# Side-chain edits to an antibody Fv against a bacterial DUF5615 protein

The starting design is an antibody Fv modelled against two helical stretches of a bacterial DUF5615 domain-containing protein. All structures and outcomes here are model predictions, untested by experiment. Numbering is sequential along each chain, rather than by an antibody scheme.

Target: MKVLLDESLPRRLKDALEGHDVSTVRDEDWDGKKNGELLELASGRFDVFVTPDQGFEHQQNLRRIDMGVIVLIAKTNRLVDYLPLVSRLLDALASRAAWPDHPRLRLTGRCT

Starting design: VH: QVQLKESGPGLVQPSQTLSLTCTVSGFSLTYYLINWVRQATGRGLEWMGGVFDGDLTGYNSALKSRLTITRDTSKSQVFLKMHSLQSEDTATYYCARDDLSTEDSHLGLDAWGQGTTVTVSS VL: DIQMTQSPASLSASLGETVTIECRASEDIDNYLAWYQQKPGKSPQLLIYNADNLETGVPSRFSGSGSGTQYSLKINSLQSEDVASYFCQHVNLLSSTFGGGTKLELK

Backbone model:
Amino acid sequence: MKVLLDESLPRRLKDALEGHDVSTVRDEDWDGKKNGELLELASGRFDVFVTPDQGFEHQQNLRRIDMGVIVLIAKTNRLVDYLPLVSRLLDALASRAAWPDHPRLRLTGRCT
Amino acid sequence: QVQLKESGPGLVQPSQTLSLTCTVSGFSLTYYLINWVRQATGRGLEWMGGVFDGDLTGYNSALKSRLTITRDTSKSQVFLKMHSLQSEDTATYYCARDDLSTEDSHLGLDAWGQGTTVTVSS
Amino acid sequence: DIQMTQSPASLSASLGETVTIECRASEDIDNYLAWYQQKPGKSPQLLIYNADNLETGVPSRFSGSGSGTQYSLKINSLQSEDVASYFCQHVNLLSSTFGGGTKLELK
């Protein structure tokens, strides 16, 4: 699956997503793009966008996009606080084929 | 003071299972990924695998079929089990840590144990 | 798996010389590279992380450079305590590969 990670997520998080083709917004030279522009650039090129920004929920509702969105919420922006969410993120990615007609998945983690 | 210390048998027989323990002190496993690295006499360093928790592990593809790395955070210990030992597994075994506590972690093994030598008898 | 090719395998140099050790990756590793020093009979010690960042306490005569698939460790003004083996490492969270090592000796 082609996965795009929001620039605000720790870059090393992509190393934990084995079995997927993962890029960051910075890897694509899209850092600093506004949410709408980013979704337009990513649509058709990526299957899933992963972001800590809950505001993407209302952006997705206002636009038709050919891409899933996962909101990934950790206690802090440190890598160590995102890693406990990886198994749930991988499970969501494995089920992506069922998403075209389903609500966007929201992932939340416990504080450590 | 940060310390990692490997322990286990020094001599094992072929086809047996190796069990090693890495005991850490001076830091919490909560924020660190622990790696096992081995070095045969006259050879270089070989990364074996690493563990953060029971579900987040990585293994050298050449060793994956016979290697299991686990941790017990409450005991400050990380464990290595490797089945089907052969003479080629004779080496010094190290545990070493990566710091995961930074926002964009700069991985590198910044602390190492002294190593434990394991000889697989012929 | 990513392969790391390190050269030379051995190196002799005089005190005060500048030496360079090379490390080539089988694919672009995006500066996810570390360098280690291992003195005889001792555990390895981290010198450089992220290709060019000096670890705390490492002398400034050590430096790292490179990008993509090609990386170098440079030792300016070689000292006697620099006699050691040196290893590069491609460093990912859940996978890693060491180079074959370079043994540095004094002439």
């Amino acid at each position: 699956m082609k996965v795009l990670l929001d620039e605000s997520l720790p870059r090393r998080l992509k190393d934990a997503l084995e079995g997927h083709d993962v890029s960051t917004v910075r890897d694509e030279d899209w850092d600093g793009k506004k949410n709408g522009e980013l979704l337009e650039l990513a649509s058709g090129r990526f299957d899933v966008f992963v972001t800590p920004d809950q505001g993407f929920e209302h952006q997705q509702n206002l636009r038709r996009i050919d891409m899933g969105v996962i909101v990934l919420i950790a206690k802090t922006n440190r890598l160590v606080d995102y890693l406990p969410l990886v198994s749930r993120l991988l499970d969501a990615l494995a089920s992506r084929a069922a998403w075209p007609d389903h609500p966007r998945l929201r992932l939340t983690g416990r504080c450590t | 003071q940060v310390q990692l210390k490997e322990s286990g048998p020094g001599l094992v027989q072929p086809s047996q299972t190796l069990s090693l323990t890495c005991t850490v002190s001076g830091f919490s496993l909560t924020y660190y990924l622990i790696n096992w690295v081995r070095q045969a006499t006259g050879r270089g360093l070989e990364w074996m695998g690493g563990v953060f928790d029971g579900d987040l592990t990585g293994y050298n593809s050449a060793l994956k079929s016979r290697l299991t790395i686990t941790r017990d955070t409450s005991k400050s210990q990380v464990f290595l089990k490797m089945h089907s030992l052969q003479s080629e597994d004779t080496a010094t075994y190290y545990c070493a840590r990566d710091d995961l506590s930074t926002e964009d972690s700069h991985l590198g093994l910044d602390a190492w144990g002294q190593g434990t030598t394991v000889t697989v008898s012929s | 798996d990513i392969q790391m090719t390190q050269s030379p395998a051995s190196l002799s140099a005089s005190l005060g010389e500048t030496v360079t050790i090379e490390c080539r990756a089988s694919e672009d590793i995006d500066n996810y590279l570390a360098w280690y020093q291992q003195k005889p009979g001792k555990s390895p010690q981290l010198l450089i992380y992220n290709a060019d960042n000096l670890e705390t306490g490492v002398p400034s005569r050590f430096s790292g450079s490179g990008s993509g698939t090609q990386y170098s460790l440079k030792i300016n003004s070689l000292q006697s305590e620099d006699v050691a083996s040196y290893f590069c490492q491609h460093v990912n969270l859940l996978s890693s590969t060491f180079g074959g090592g370079t043994k540095l000796e004094l002439k």

On one stretch, heavy Tyr31, Phe52 and Leu100 surround target Val80, while heavy Phe52, heavy Leu56 and light Leu93 meet Leu83. The other stretch is charged. There, light Asp30 and Tyr32 engage target Arg11, heavy Ser105 and Leu107 meet Arg12, and light Asn92 and Leu93 lie against Asp15.

## 1. Light position 94

With isoleucine in place of light Leu94, in CDR-L3, the variant is level by the score and is not kept. Leucine grazes target Asp15, Ala16 and Glu18, whereas isoleucine rests against Glu18. Either aliphatic shape seems acceptable here.

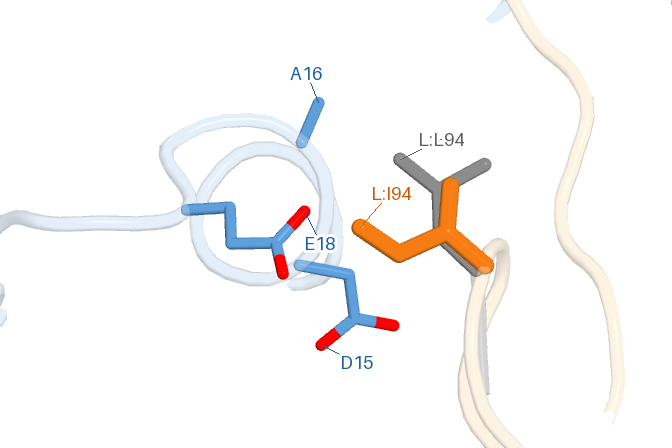
Isoleucine in place of light Leu94 near target Asp15, Ala16 and Glu18, with the old side chain gray, the new orange and target residues blue. Each close-up shows one of several predicted models, with close polar atoms joined by dashes; the text follows the consensus of the predictions, so the two can differ.

## 2. Heavy positions 52 and 106

Tryptophan in place of heavy Phe52 and arginine in place of heavy His106 give a variant that is superior by the score and becomes the best design so far. The larger CDR-H2 ring keeps target Val80 and Leu83 and reaches Pro84. Arg106, in CDR-H3, makes a backbone hydrogen bond to target Arg12, where histidine had no stable contact. Heavy Asp98 also gains a salt bridge with Arg12. Neither edit can be credited alone.

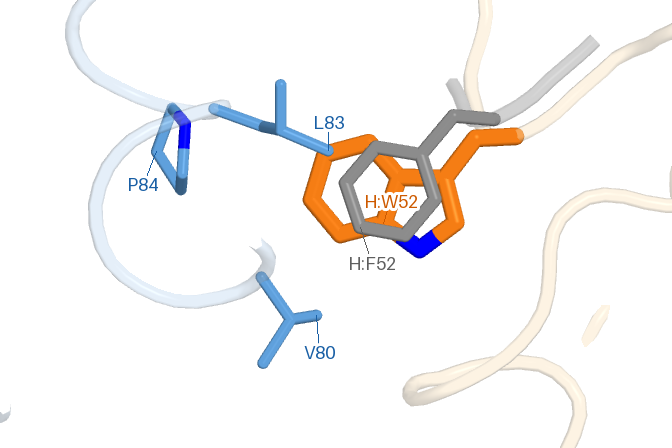
Tryptophan in place of heavy Phe52, with target Val80, Leu83 and Pro84.

## 3. Light position 30

Arginine in place of light Asp30, in CDR-L1, is inferior by the score and is dropped. The salt bridge and backbone hydrogen bond to target Arg11 disappear. Arginine pairs with target Asp27 but approaches the positive Lys14, apparently a poor trade.

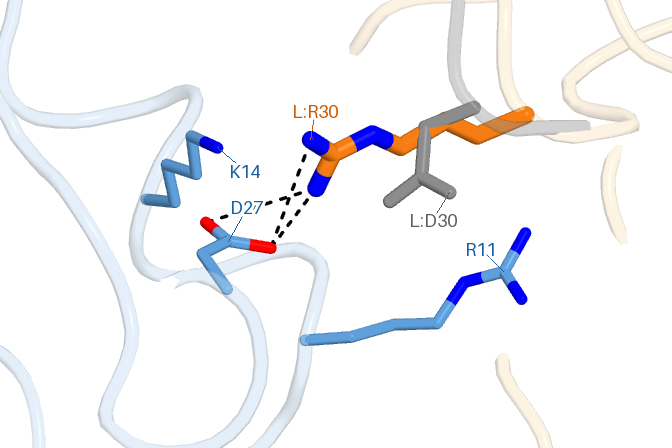
Arginine in place of light Asp30, with target Arg11, Lys14 and Asp27.

## 4. Heavy positions 99 and 101

This variant has glutamine in place of heavy Asp99 and arginine in place of heavy Ser101. It is far inferior by the score and is discarded. Asp99 only brushed target Arg12, and Ser101 brushed Arg78 and Val80. The variant cannot be placed reliably, so contacts offer no explanation, though added positive charge near target arginines may contribute.

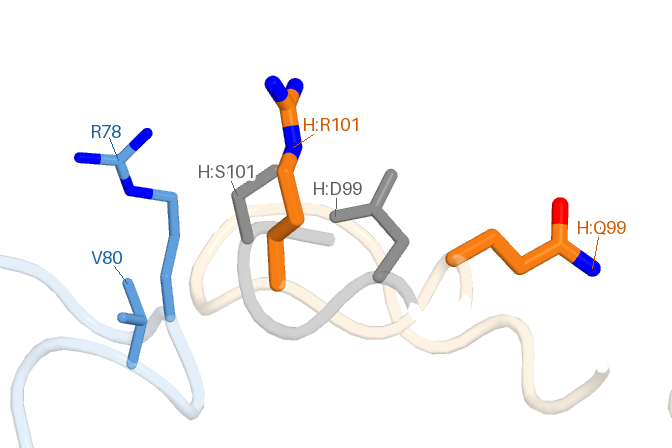
Arginine in place of heavy Ser101 and glutamine in place of heavy Asp99, overlaid on the earlier pose with target Arg78 and Val80.

## 5. Heavy position 100 and light position 32

Phenylalanine in place of heavy Leu100, with glutamine in place of light Tyr32, is far inferior by the score and is dropped. Leu100 lay against target Val80, their backbones hydrogen-bonded, while Tyr32 contacted Arg11 and Asp15. The new pose is uncertain, and either edit could be responsible.

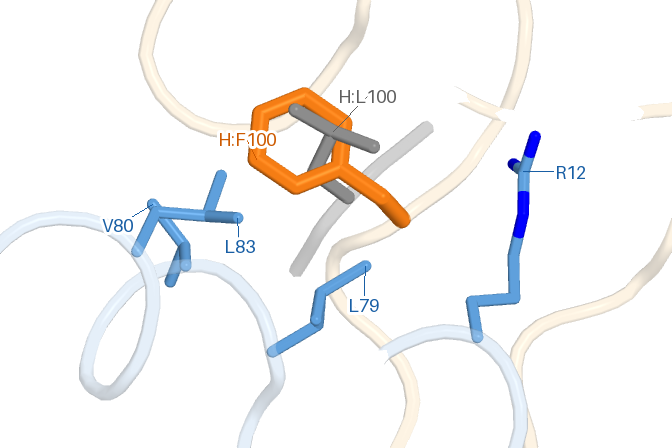
Phenylalanine in place of heavy Leu100, with target Arg12, Leu79, Val80 and Leu83.

## 6. Heavy position 98

Glutamate in place of heavy Asp98, in CDR-H3, proves inferior by the score, so aspartate stays. The salt bridge with target Arg12 survives, but light Leu93 loses contact with target Leu79. The longer side chain may shift the fit.

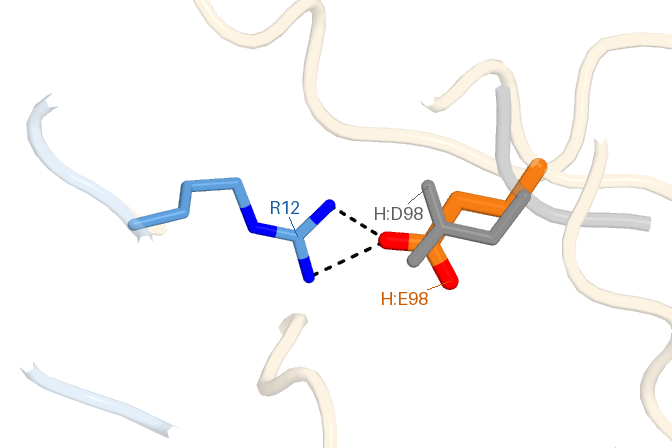
Glutamate in place of heavy Asp98, with target Arg12.

## 7. Heavy positions 98 and 105

With glutamate in place of both heavy Asp98 and heavy Ser105, the variant is inferior by the score and is set aside. Both glutamates pair with target Arg12, which serine simply lay against, and Glu105 touches Pro10. Light Tyr32 loses its hydrogen bond to the Arg11 backbone. The extra salt bridge does not rescue Glu98.

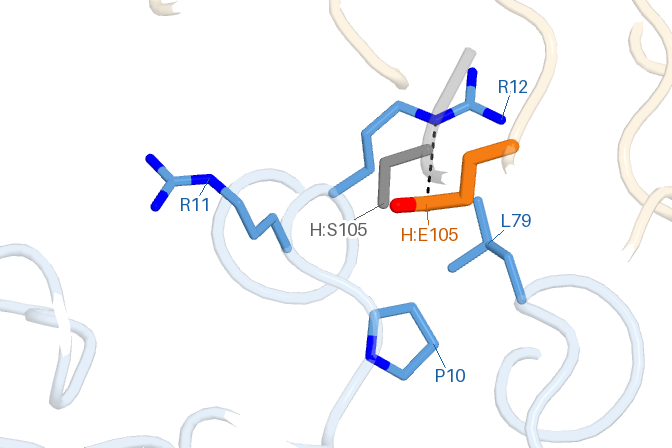
Glutamate in place of heavy Ser105, with target Pro10, Arg11, Arg12 and Leu79.

## 8. Heavy position 30

Arginine in place of heavy Thr30, in CDR-H1, is comparable by the score and is not adopted. A glancing contact with target Val80 gives way to a salt bridge with Asp81. Exposure to water may explain why this pair adds little.

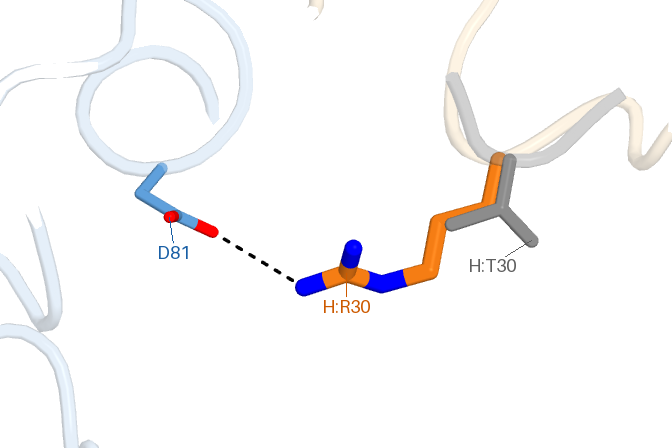
Arginine in place of heavy Thr30, with target Asp81.

## 9. Heavy position 101 and light position 30

Proline in place of heavy Ser101 and asparagine in place of light Asp30 make the variant far inferior by the score, and neither is kept. No dependable pose emerges. Asparagine removes the charge that paired with target Arg11, and proline could distort CDR-H3, but their effects cannot be separated.

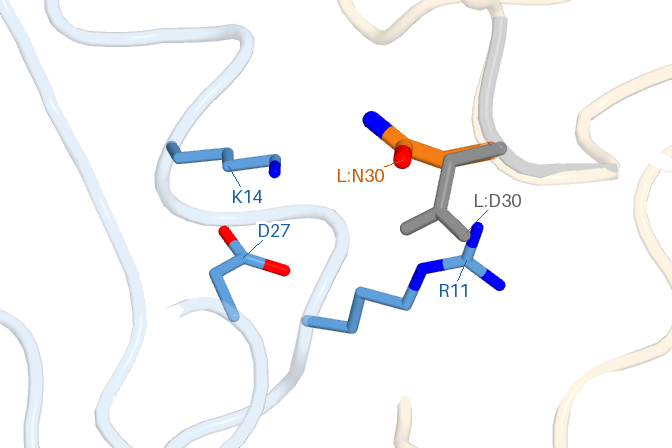
Asparagine in place of light Asp30, overlaid on the earlier pose with target Arg11, Lys14 and Asp27.

## 10. Heavy position 105 and light position 32

Combining leucine in place of heavy Ser105 with lysine in place of light Tyr32 is far inferior by the score, and both are dropped. Leucine loses serine's contact with target Arg12. Lysine pairs with Asp15 but gives up tyrosine's hold on Arg11, and may be ill suited to this largely positive patch.

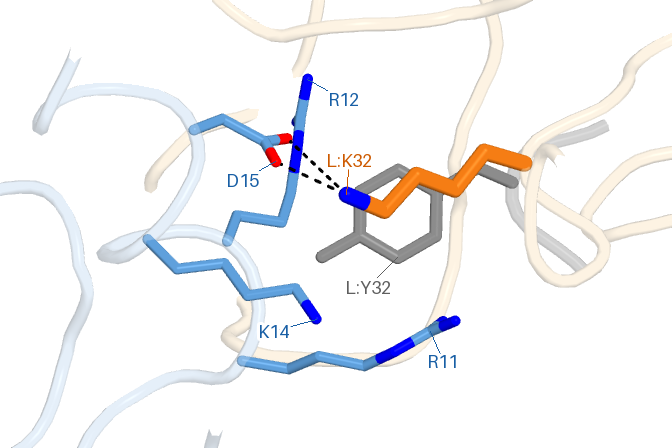
Lysine in place of light Tyr32, with target Arg11, Arg12, Lys14 and Asp15.

## 11. Heavy position 107

Aspartate in place of heavy Leu107, in CDR-H3, is superior by the score, giving a new best design so far. Both side chains rest against target Arg12. Elsewhere, heavy Leu100 gains contact with target Leu83, and light Tyr32 with Arg12. Negative charge plausibly suits this basic surface, although Asp107 forms no salt bridge.

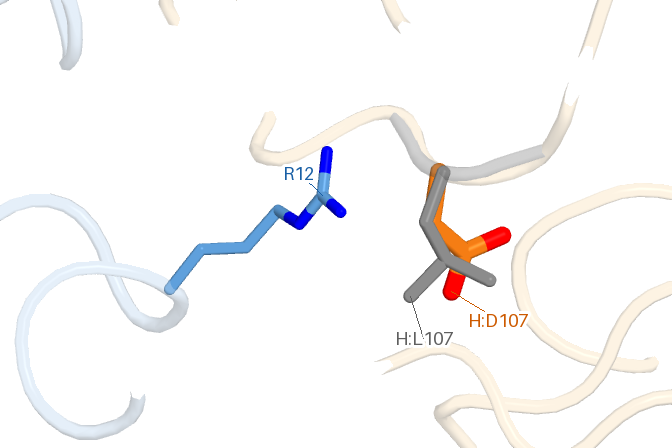
Aspartate in place of heavy Leu107, with target Arg12.

## 12. Light position 32

With aspartate in place of light Tyr32, in CDR-L1, the variant is superior by the score and is carried forward. Tyrosine lay against target Arg11, Arg12 and Lys14. Aspartate forms salt bridges with Arg11 and Lys14, which seem to outweigh the nearby negative Asp15 and light Asp30's lost salt bridge. Heavy Thr102 also gains a backbone hydrogen bond with target Leu79.

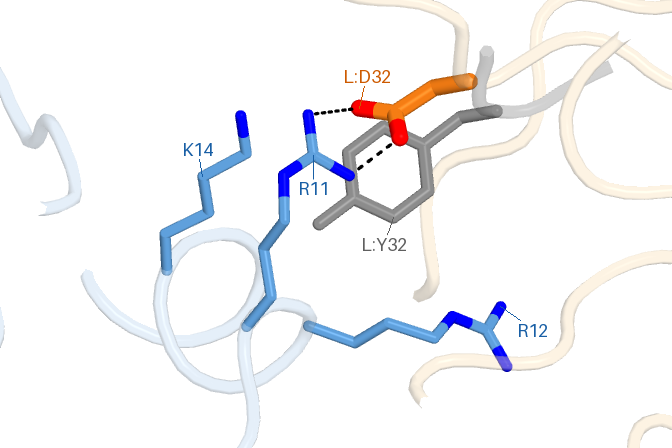
Aspartate in place of light Tyr32, with target Arg11, Arg12 and Lys14.

## 13. Light position 32

Isoleucine in place of light Asp32 is inferior by the score, so aspartate remains. Isoleucine touches target Arg11 but cannot form aspartate's salt bridges, and heavy Thr102 and Arg106 lose their backbone hydrogen bonds. Heavy Asp107 now pairs with Arg11 and Arg12, apparently without compensating.

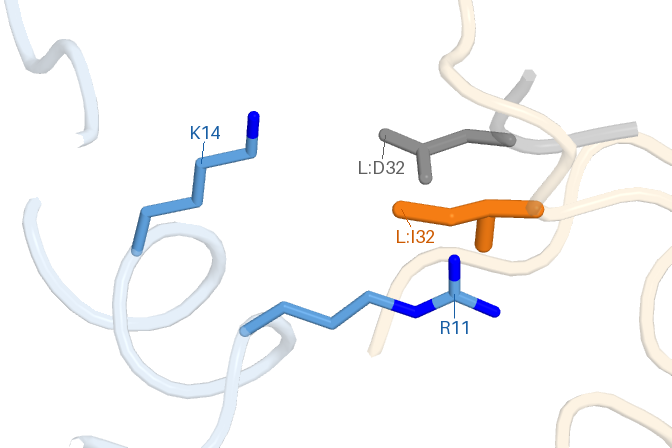
Isoleucine in place of light Asp32, with target Arg11 and Lys14.

## 14. Heavy position 31

Isoleucine in place of heavy Tyr31, in CDR-H1, is about equal by the score and is not retained. Both side chains cover target Val80, suggesting that nonpolar contact suffices without a ring.

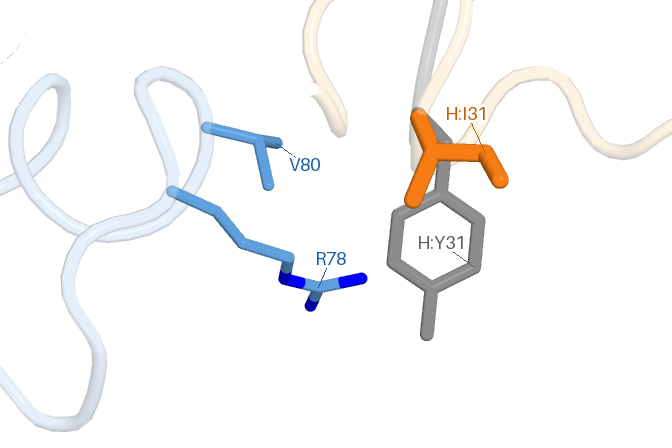
Isoleucine in place of heavy Tyr31, with target Arg78 and Val80.

## 15. Heavy positions 52 and 100

Phenylalanine in place of heavy Trp52, with valine in place of heavy Leu100, ties by the score, leaving the best design so far unchanged. The smaller ring loses target Pro84. Valine preserves leucine's contacts, including the backbone hydrogen bond to Val80, and adds Leu79. The edits may offset each other or both be neutral.

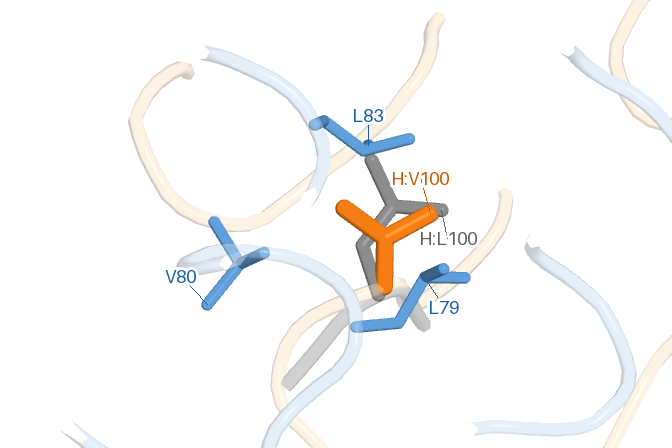
Valine in place of heavy Leu100, with target Leu79, Val80 and Leu83.

## 16. Heavy position 98 and light position 94

Tyrosine in place of heavy Asp98 and asparagine in place of light Leu94 yield a variant far inferior by the score, which is discarded. Asparagine hydrogen-bonds to target Glu18, which leucine lay against, but tyrosine forfeits the Arg12 salt bridge. Heavy Trp52 moves from Val80 and Pro84 toward Asp15 and Ala16. Losing the bridge may let the Fv slip, though neither edit is tested alone.

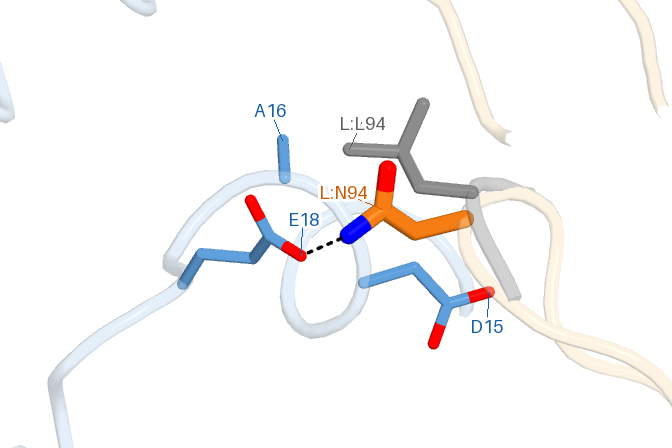
Asparagine in place of light Leu94, with target Asp15, Ala16 and Glu18.

## 17. Heavy position 105

Arginine in place of heavy Ser105 is similar by the score and is not kept. Like serine, it lies against target Arg11, now with like charges close together. Light Asp30 regains its salt bridge to Arg11, perhaps offsetting the repulsion.

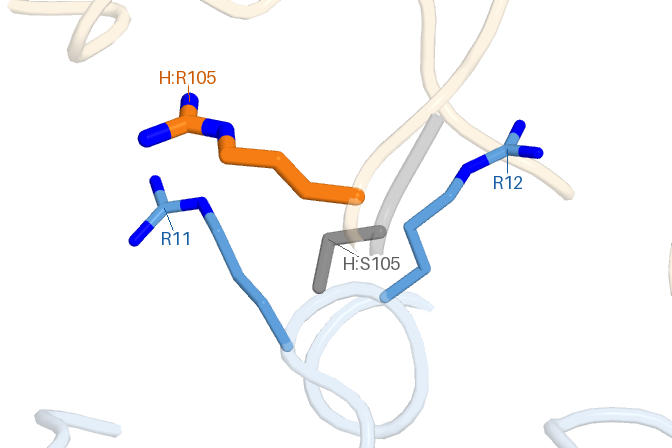
Arginine in place of heavy Ser105, with target Arg11 and Arg12.

## The final design and what the predictions favor

The best design overall is variant 12, carrying heavy Trp52, Arg106 and Asp107 and light Asp32. It is far superior to the start by the score, and its interface is predicted with confidence.

Final design: VH: QVQLKESGPGLVQPSQTLSLTCTVSGFSLTYYLINWVRQATGRGLEWMGGVWDGDLTGYNSALKSRLTITRDTSKSQVFLKMHSLQSEDTATYYCARDDLSTEDSRDGLDAWGQGTTVTVSS VL: DIQMTQSPASLSASLGETVTIECRASEDIDNDLAWYQQKPGKSPQLLIYNADNLETGVPSRFSGSGSGTQYSLKINSLQSEDVASYFCQHVNLLSSTFGGGTKLELK

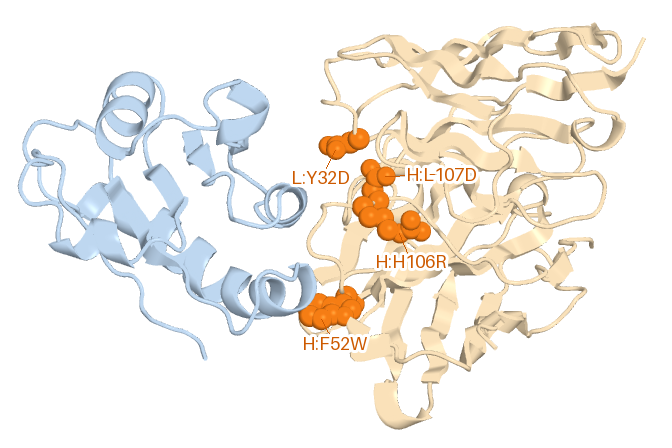
The final complex, with the target pale blue, the binder pale orange and side chains differing from the start as orange spheres.

The predictions favor aspartates facing target Arg11, Arg12 and Lys14: light 30 and 32, and heavy 98 and 107. Placement appears to count as well as charge, since glutamate at heavy 98 keeps its salt bridge yet fares worse.

Around target Val80 and Leu83, they favor nonpolar cover from heavy 31, 52, 56 and 100, with some latitude in shape at all but the untested 56. Backbone hydrogen bonds from heavy 100, 102 and 106 and light 93 complete the modelled hold.

Arginine at light 30 and isoleucine replacing the aspartate at light 32 are disfavored. Changes at heavy 99 and 101, phenylalanine at heavy 100, tyrosine at heavy 98 and lysine at light 32 warrant caution, though each appears only alongside another edit. An added salt bridge alone does not ensure stronger predicted binding.